Fitting a nanobody to a nucleotidyltransferase surface

This site poses a problem of mixed chemistry: aromatic and aliphatic side chains lie among acids and bases, so a binder must cover greasy surface without leaving charges unpaired. The target is a nucleotidyltransferase domain-containing protein from Hyphomicrobiales. Every structure here is computed, and every outcome comes from a model's assessment of the interface, not from an experiment.

Target sequence: MIVTVAERKSEEAARRSAAVAAVVAELRDHARRLGGRYILHGSAARGAMRYDSDVDLVLDFPSAAEGEAWRFAEKACHRHRLPCDILPLAMTEGRFRARLEAEGVVLS

Starting nanobody: QVQLVESGGGLVQAGGSLRLSCAASGSLASMHLVGWYRQAPGKQRDFLAVIRRSGSTLYADSVKGRFTISRDNAKNTAYLQMNSLKVEDTAVYYCAALRRGPEFKFYWGQGTQVTVSS

Predicted complex (target, then binder):
Amino acid sequence: MIVTVAERKSEEAARRSAAVAAVVAELRDHARRLGGRYILHGSAARGAMRYDSDVDLVLDFPSAAEGEAWRFAEKACHRHRLPCDILPLAMTEGRFRARLEAEGVVLS
Amino acid sequence: QVQLVESGGGLVQAGGSLRLSCAASGSLASMHLVGWYRQAPGKQRDFLAVIRRSGSTLYADSVKGRFTISRDNAKNTAYLQMNSLKVEDTAVYYCAALRRGPEFKFYWGQGTQVTVSS
């Protein structure tokens, strides 16, 4: 059976979309436990995952929980074979921060 | 403990290019994130770009396609290549870095002035 490059890309995009739903469920639960929130943005937040799309996350947690929140998100994405890109809220400012707050999908 | 020093700013005509450098006094490779920000007179500081230890990048929409962040571990330096500069890019540009741990540690440079003339 021969699978074209286009078919492989389409299959991976579908896999990543389904995997995002699983990761989102795990992140919501963990955010509640730690008393913070993950903010999903980019392709995953728009429901527009491509074969090469990462999961883009912003972390907004109490200082004591920041390291654990980051490690958990990395583990969850890794288990689902999703590359993840993590940025703490403190490193978002100005127009990027405003857009994140207006358009990001809060996971809490 | 870690100091970040920006350089490469100056006066440039609109449409021109500049390359900013951010030299770290400590190991830049140990930083989980390195980023560039800018602050125009009378404005709030604005996020521009970040590069992760993995090499992945994120850009603000206002600079996507014109600015490129990179890092050179051998030189312990991060860069911001700025092309197609506009007058509204006039600002003080700051380098920042984050080291991950139980709590996050942030480091900020002192800034370098970029002035874009029409």

Numbering runs sequentially along each chain, without an antibody scheme. Swaps are always in the binder, and each mutant is compared with the parent sequence, the best design up to that point.

Which better describes the H32L, F104T mutant: a stronger predicted binder than the parent sequence, or a weaker one?

Prediction: much weaker. In the parent, H32 in CDR1 only grazes target W70, while F104 in CDR3 lies against target E66, W70 and P88. The mutant cannot be placed reliably. Small threonine plausibly leaves the ring's space unfilled, though either swap could contribute.

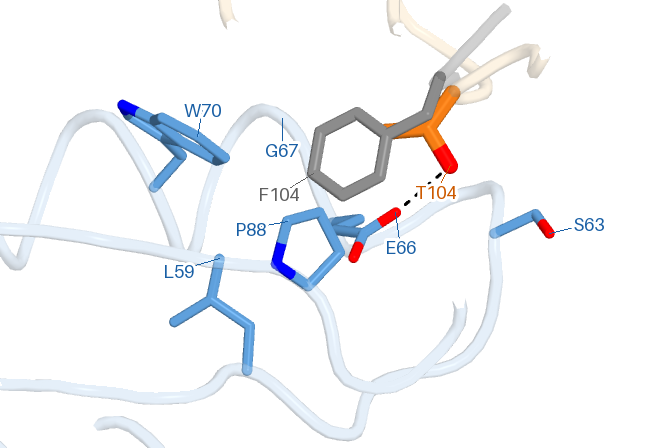
F104T near target E66, W70 and P88, with the old side chain gray, the new one orange and target residues blue. Dashes in these pictures mark polar contacts in a single prediction; the text counts only contacts that most of the models share.

Say we put L58N into CDR2. Is the expected result gain, loss, or no real change in binding?

Prediction: a large loss. L58 rests against target F96, and with asparagine the model finds no dependable arrangement. A polar amide probably makes a poor partner for that ring.

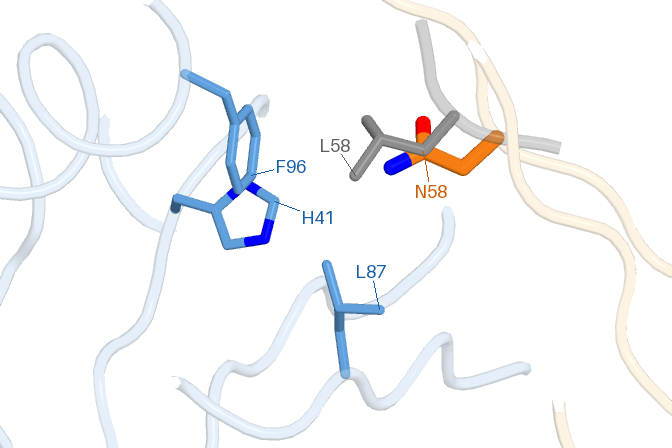
L58N beside target H41, L87 and F96.

Does F104R with F106H make the modelled binder stickier?

Prediction: no, far less sticky. The two CDR3 rings cover a patch spanning target W70, P88, A90 and M91. The mutant's placement is uncertain, perhaps because both replacements bring polar groups to largely nonpolar surface.

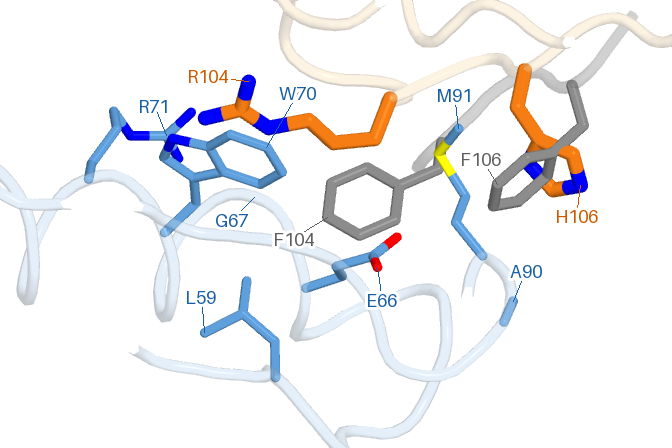
F104R and F106H with target E66, W70, A90 and M91.

Is the P102V mutant, altered in CDR3, expected to bind more strongly or more weakly?

Prediction: more strongly. Proline and valine both make a backbone hydrogen bond to target G67, so the contacts do not explain the gain. Releasing proline's backbone constraint may let the loop settle better. V102 joins the parent sequence.

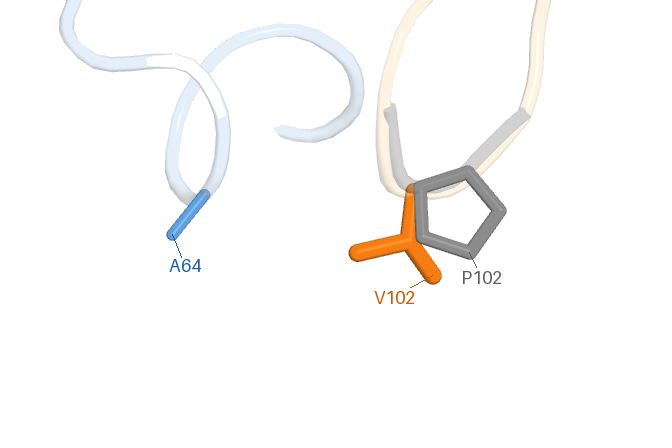
P102V near target A64.

Suppose CDR3 takes A96W and L98D. Gain, loss, or no real change?

Prediction: a large loss. Binder A96 has no lasting contact, but L98 nestles against target W70, P88 and M91. No trustworthy complex emerges. Burying aspartate there is probably costly, and tryptophan may add crowding.

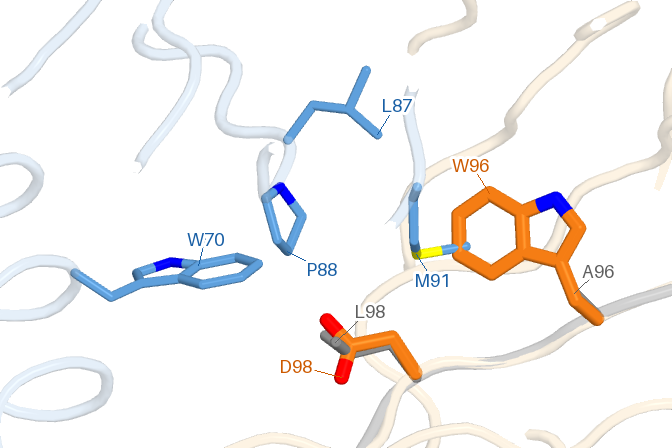
L98D and A96W, overlaid on the earlier design's pose, with target W70, L87, P88 and M91.

Do L33W and R52T make the modelled binder stickier?

Prediction: no, much less so. L33 in CDR1 touches target W70, L87, P88 and M91. R52 in CDR2 forms a salt bridge with target D85 and a hydrogen bond to the target I86 backbone. The mutant has no settled placement. Tryptophan may be too bulky, threonine too short, or both.

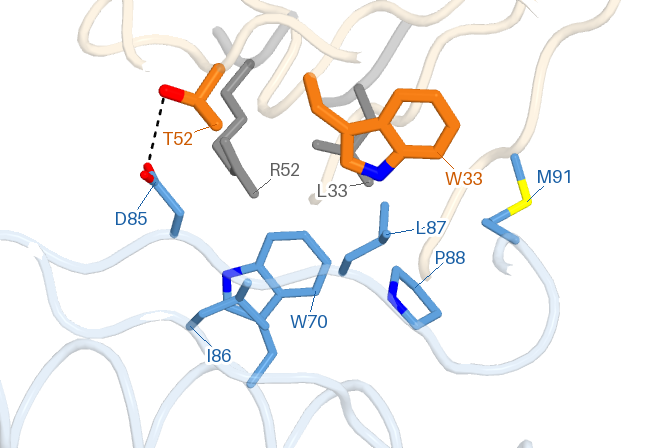
L33W and R52T with target W70, D85, I86 and M91.

Which describes the L58I, L98K mutant: stronger or weaker?

Prediction: far weaker. The two leucines cover target F96 and the W70, P88 and M91 patch, respectively, and the mutant cannot be docked convincingly. Both charges have now fared badly at 98, suggesting a need for nonpolar character, though each came with another swap.

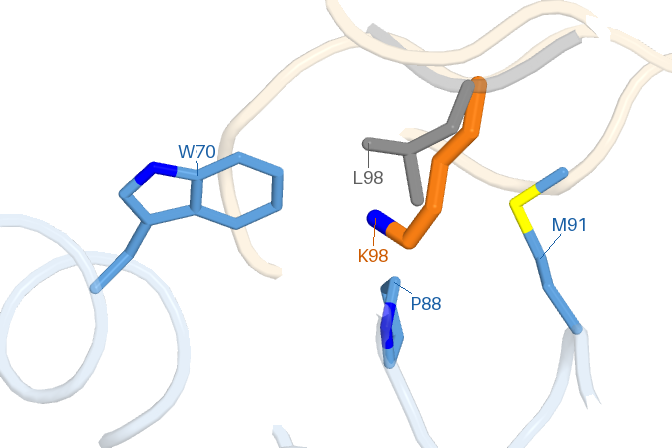
L98K, overlaid on the earlier design's pose, with target W70, P88 and M91.

Say we introduce F104P alone. Gain, loss, or no real change?

Prediction: a large loss. In this parent, F104 touches target L59, E66, W70 and P88, and its backbone hydrogen-bonds to E66. Proline leaves the binding geometry unresolved, plausibly because it lacks both the aromatic ring and a backbone NH.

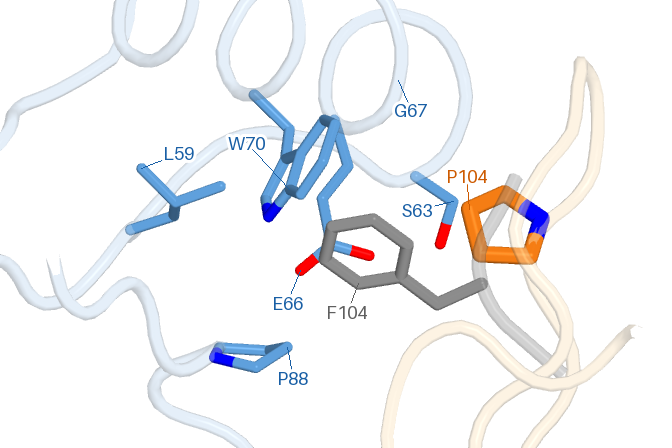
F104P with target L59, E66, W70 and P88.

Does R52H with L58I make the modelled binder stickier?

Prediction: no, far less sticky. H52 touches target D85 and I86 but loses arginine's salt bridge and hydrogen bond. I58 leaves target F96 and merely brushes target H41. CDR3 also loses hydrogen bonds to target E66 and G67, suggesting that the disturbance spreads beyond CDR2.

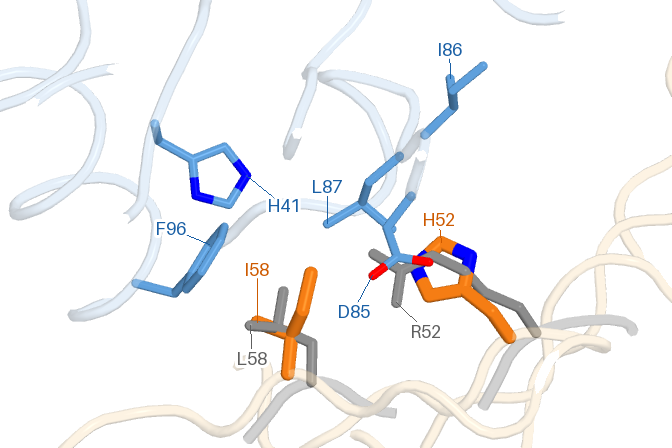
R52H and L58I with target H41, D85, I86 and F96.

Is the R52F, F104Y mutant a stronger or a weaker predicted binder?

Prediction: much weaker. F52 has no polar group to replace arginine's bonds and hardly reaches target I86. Y104 meets target G67 and W70 but gives up L59, E66 and P88. Binder H32 gains a hydrogen bond to the target I86 backbone, apparently too little compensation.

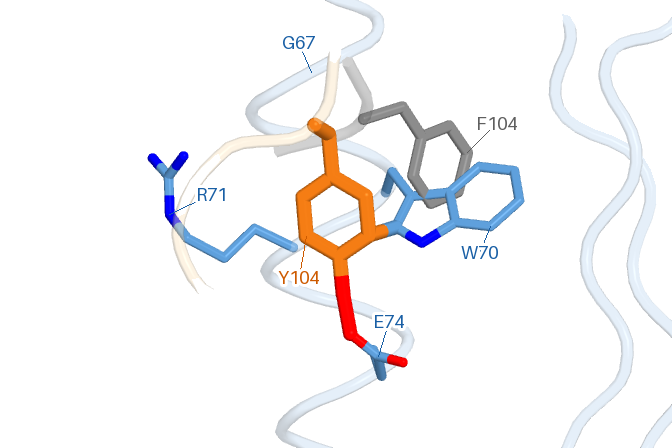
F104Y, with the old binder overlaid on the new pose, near target G67, W70, R71 and E74.

Suppose we combine R52Y and G101Y. Gain, loss, or no real change?

Prediction: a loss. Y52 lies against target D85 and I86 without arginine's salt bridge or hydrogen bond. In CDR3, G101 skims target G67 and R71, whereas Y101 finds no steady partner. Binder L33 also loses target W70, L87 and P88. The effects of the two swaps cannot be separated.

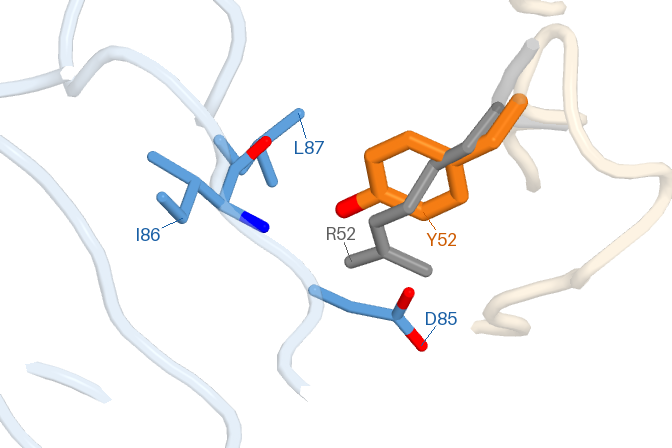
R52Y beside target D85, I86 and L87.

Does F104Y by itself make the modelled binder stickier?

Prediction: no, far less sticky. One added hydroxyl leaves the model unsure where the binder sits. The space that F104 fills among target L59, E66, W70 and P88 seems to demand a close, nonpolar fit.

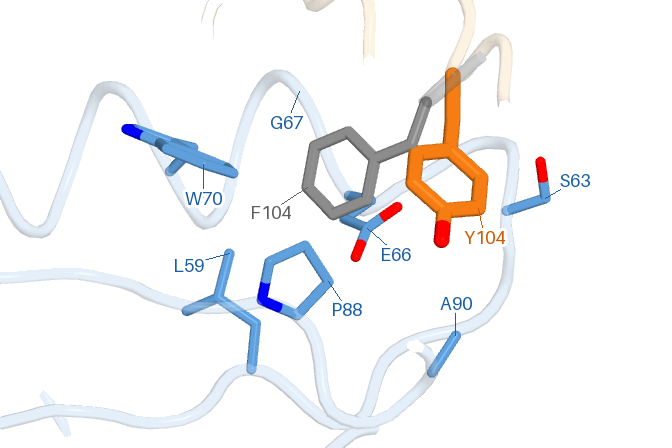
F104Y with target L59, E66, W70 and P88.

Which describes the V50F, E103T mutant: stronger or weaker?

Prediction: far weaker. In CDR2, F50 keeps valine's contact with target L87 and adds target M91, but binder L33 loses M91 and P88, and R52 loses its hydrogen bond to target I86. In CDR3, T103 only skims target S63, which glutamate rests against. The larger ring may displace its neighbors, though neither swap is isolated.

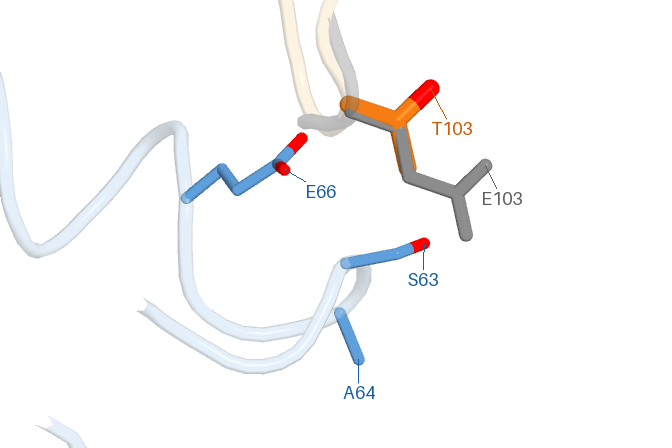
E103T near target S63, A64 and E66.

Say we make L33M. Gain, loss, or no real change?

Prediction: a loss. Methionine touches the same target residues as leucine, W70, L87, P88 and M91, so the contacts offer no explanation. Its flexible, unbranched chain may fit less snugly.

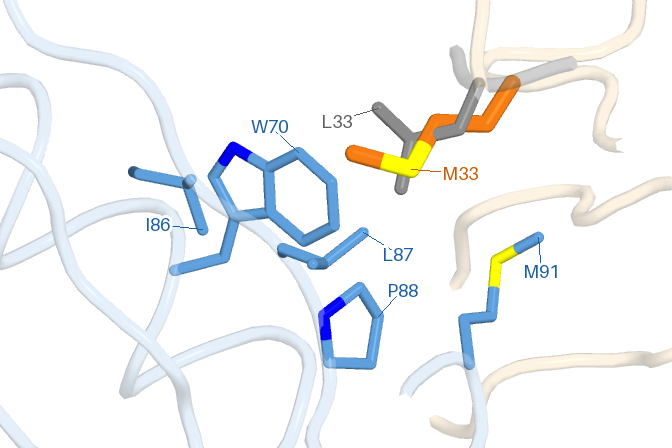
L33M among target W70, L87, P88 and M91.

Does L33G make the modelled binder stickier?

Prediction: no, much less sticky. Glycine removes the side chain that meets those target residues, and no credible placement remains. A cavity and a looser CDR1 are plausible causes.

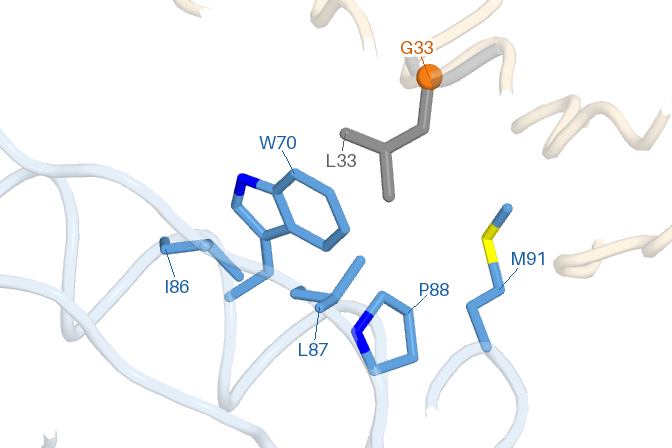
L33G, overlaid on the earlier design's pose, with target W70, L87, P88 and M91.

Is the R52Y, F106Y mutant expected to bind more strongly or more weakly?

Prediction: more strongly. Y106 keeps phenylalanine's contacts with target P88, A90 and M91 and adds a hydrogen bond to target E66. Y52 gives up the salt bridge to target D85 but still touches it, and this time preserves the hydrogen bond to the target I86 backbone. Binder L33 loses all its partners except target M91. Since R52Y fares worse alongside G101Y, the new bond from Y106 is a tempting explanation, but neither swap is tested alone. Both enter the parent sequence.

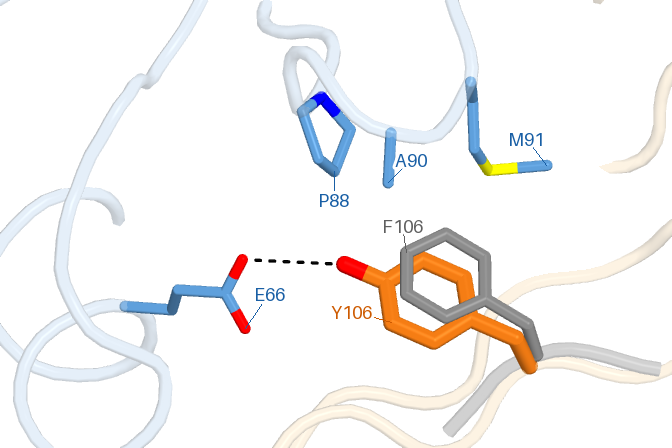
F106Y with target E66, P88, A90 and M91.

Suppose CDR1 takes H32N and L33I. Gain, loss, or no real change?

Prediction: a gain. Position 32 has no persistent contact before or after. Where L33 now reaches only target M91, I33 also meets target W70 and L87. Isoleucine's branching may suit the adjusted interface, although N32 could help indirectly. Both are carried forward.

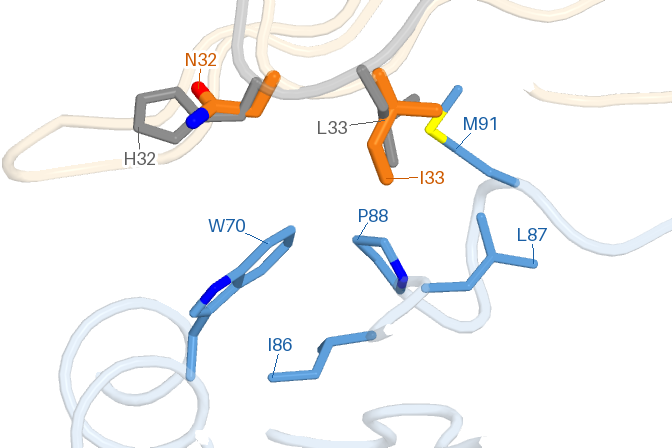
L33I and H32N with target W70, L87 and M91.

Do Y52I and A96H make the modelled binder stickier?

Prediction: no, far less sticky. Y52 covers target D85 and I86, while binder A96 just reaches target M91. The mutant's position cannot be pinned down. Isoleucine has no side-chain group for hydrogen bonding, and histidine may crowd the space alanine occupies.

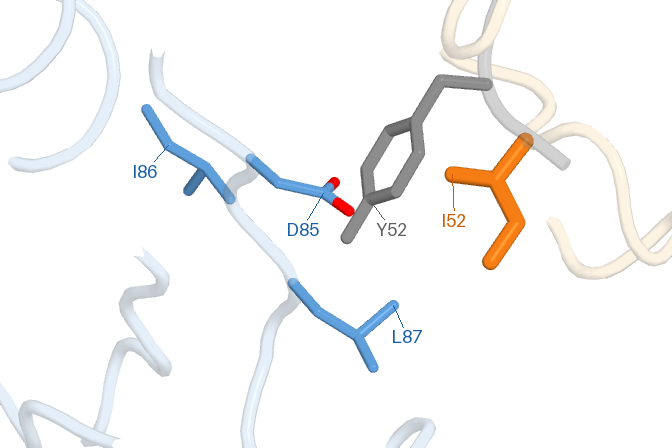
Y52I beside target D85, I86 and L87.

Which describes the S56Y, L58W mutant, altered twice in CDR2: stronger or weaker?

Prediction: much weaker. Y56 presses against target D85, which serine only brushes, and W58 retains leucine's contact with target F96. However, binder V50 loses target L87. The added bulk may push this part of the binder away.

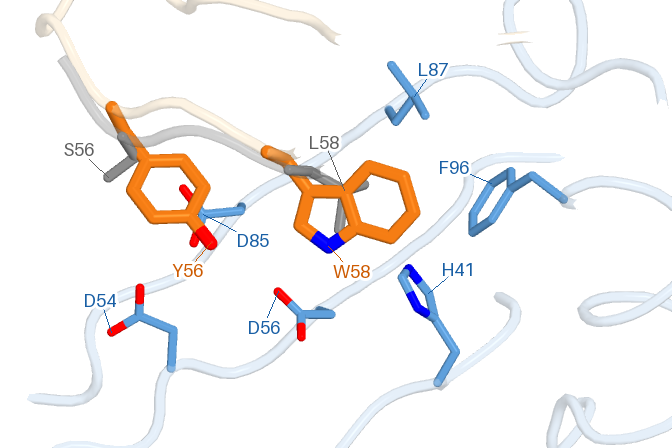
L58W and S56Y with target H41, D54, D85 and F96.

The best design carries H32N, L33I, R52Y, P102V and F106Y. Its interface is modelled with confidence, and it is predicted to bind far better than the starting nanobody.

Final sequence: QVQLVESGGGLVQAGGSLRLSCAASGSLASMNIVGWYRQAPGKQRDFLAVIYRSGSTLYADSVKGRFTISRDNAKNTAYLQMNSLKVEDTAVYYCAALRRGVEFKYYWGQGTQVTVSS

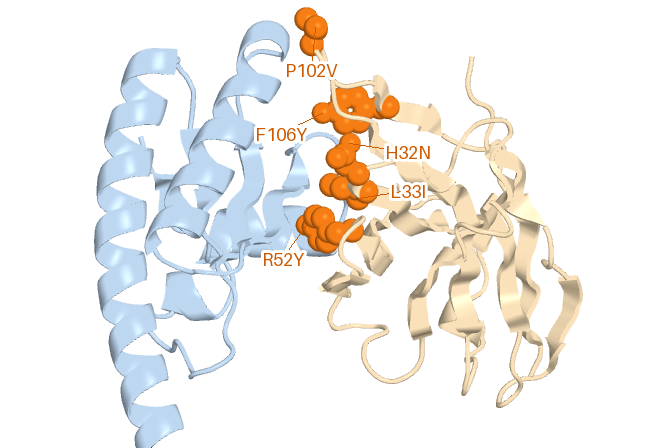
The whole final complex, with the target pale blue, the binder pale orange and side chains that differ from the start shown as orange spheres.

For this target, the predictions favor a closely fitted nonpolar center. Binder I33, L98 and F104 cover the patch formed by target W70, L87, P88 and M91, with V50 beside target L87 and L58 against target F96. They favor branched aliphatic side chains at 33, 50, 58 and 98, phenylalanine at 104, and valine over proline at 102.

Around that center, the favored design uses tyrosines that combine surface coverage with hydrogen bonding: Y52 to the target I86 backbone and Y106 to target E66. Salt bridges link binder R100 to target E74, and framework R45, D46 and D61 to target E93, R95 and R99, though no mutant tests them.

The predictions argue against glycine or methionine at 33, asparagine at 58, and proline or even tyrosine at 104. With less certainty, because the swaps come in pairs, they also disfavor charge at 98, side chains unable to hydrogen-bond at 52, and extra bulk at 50, 58 or 96.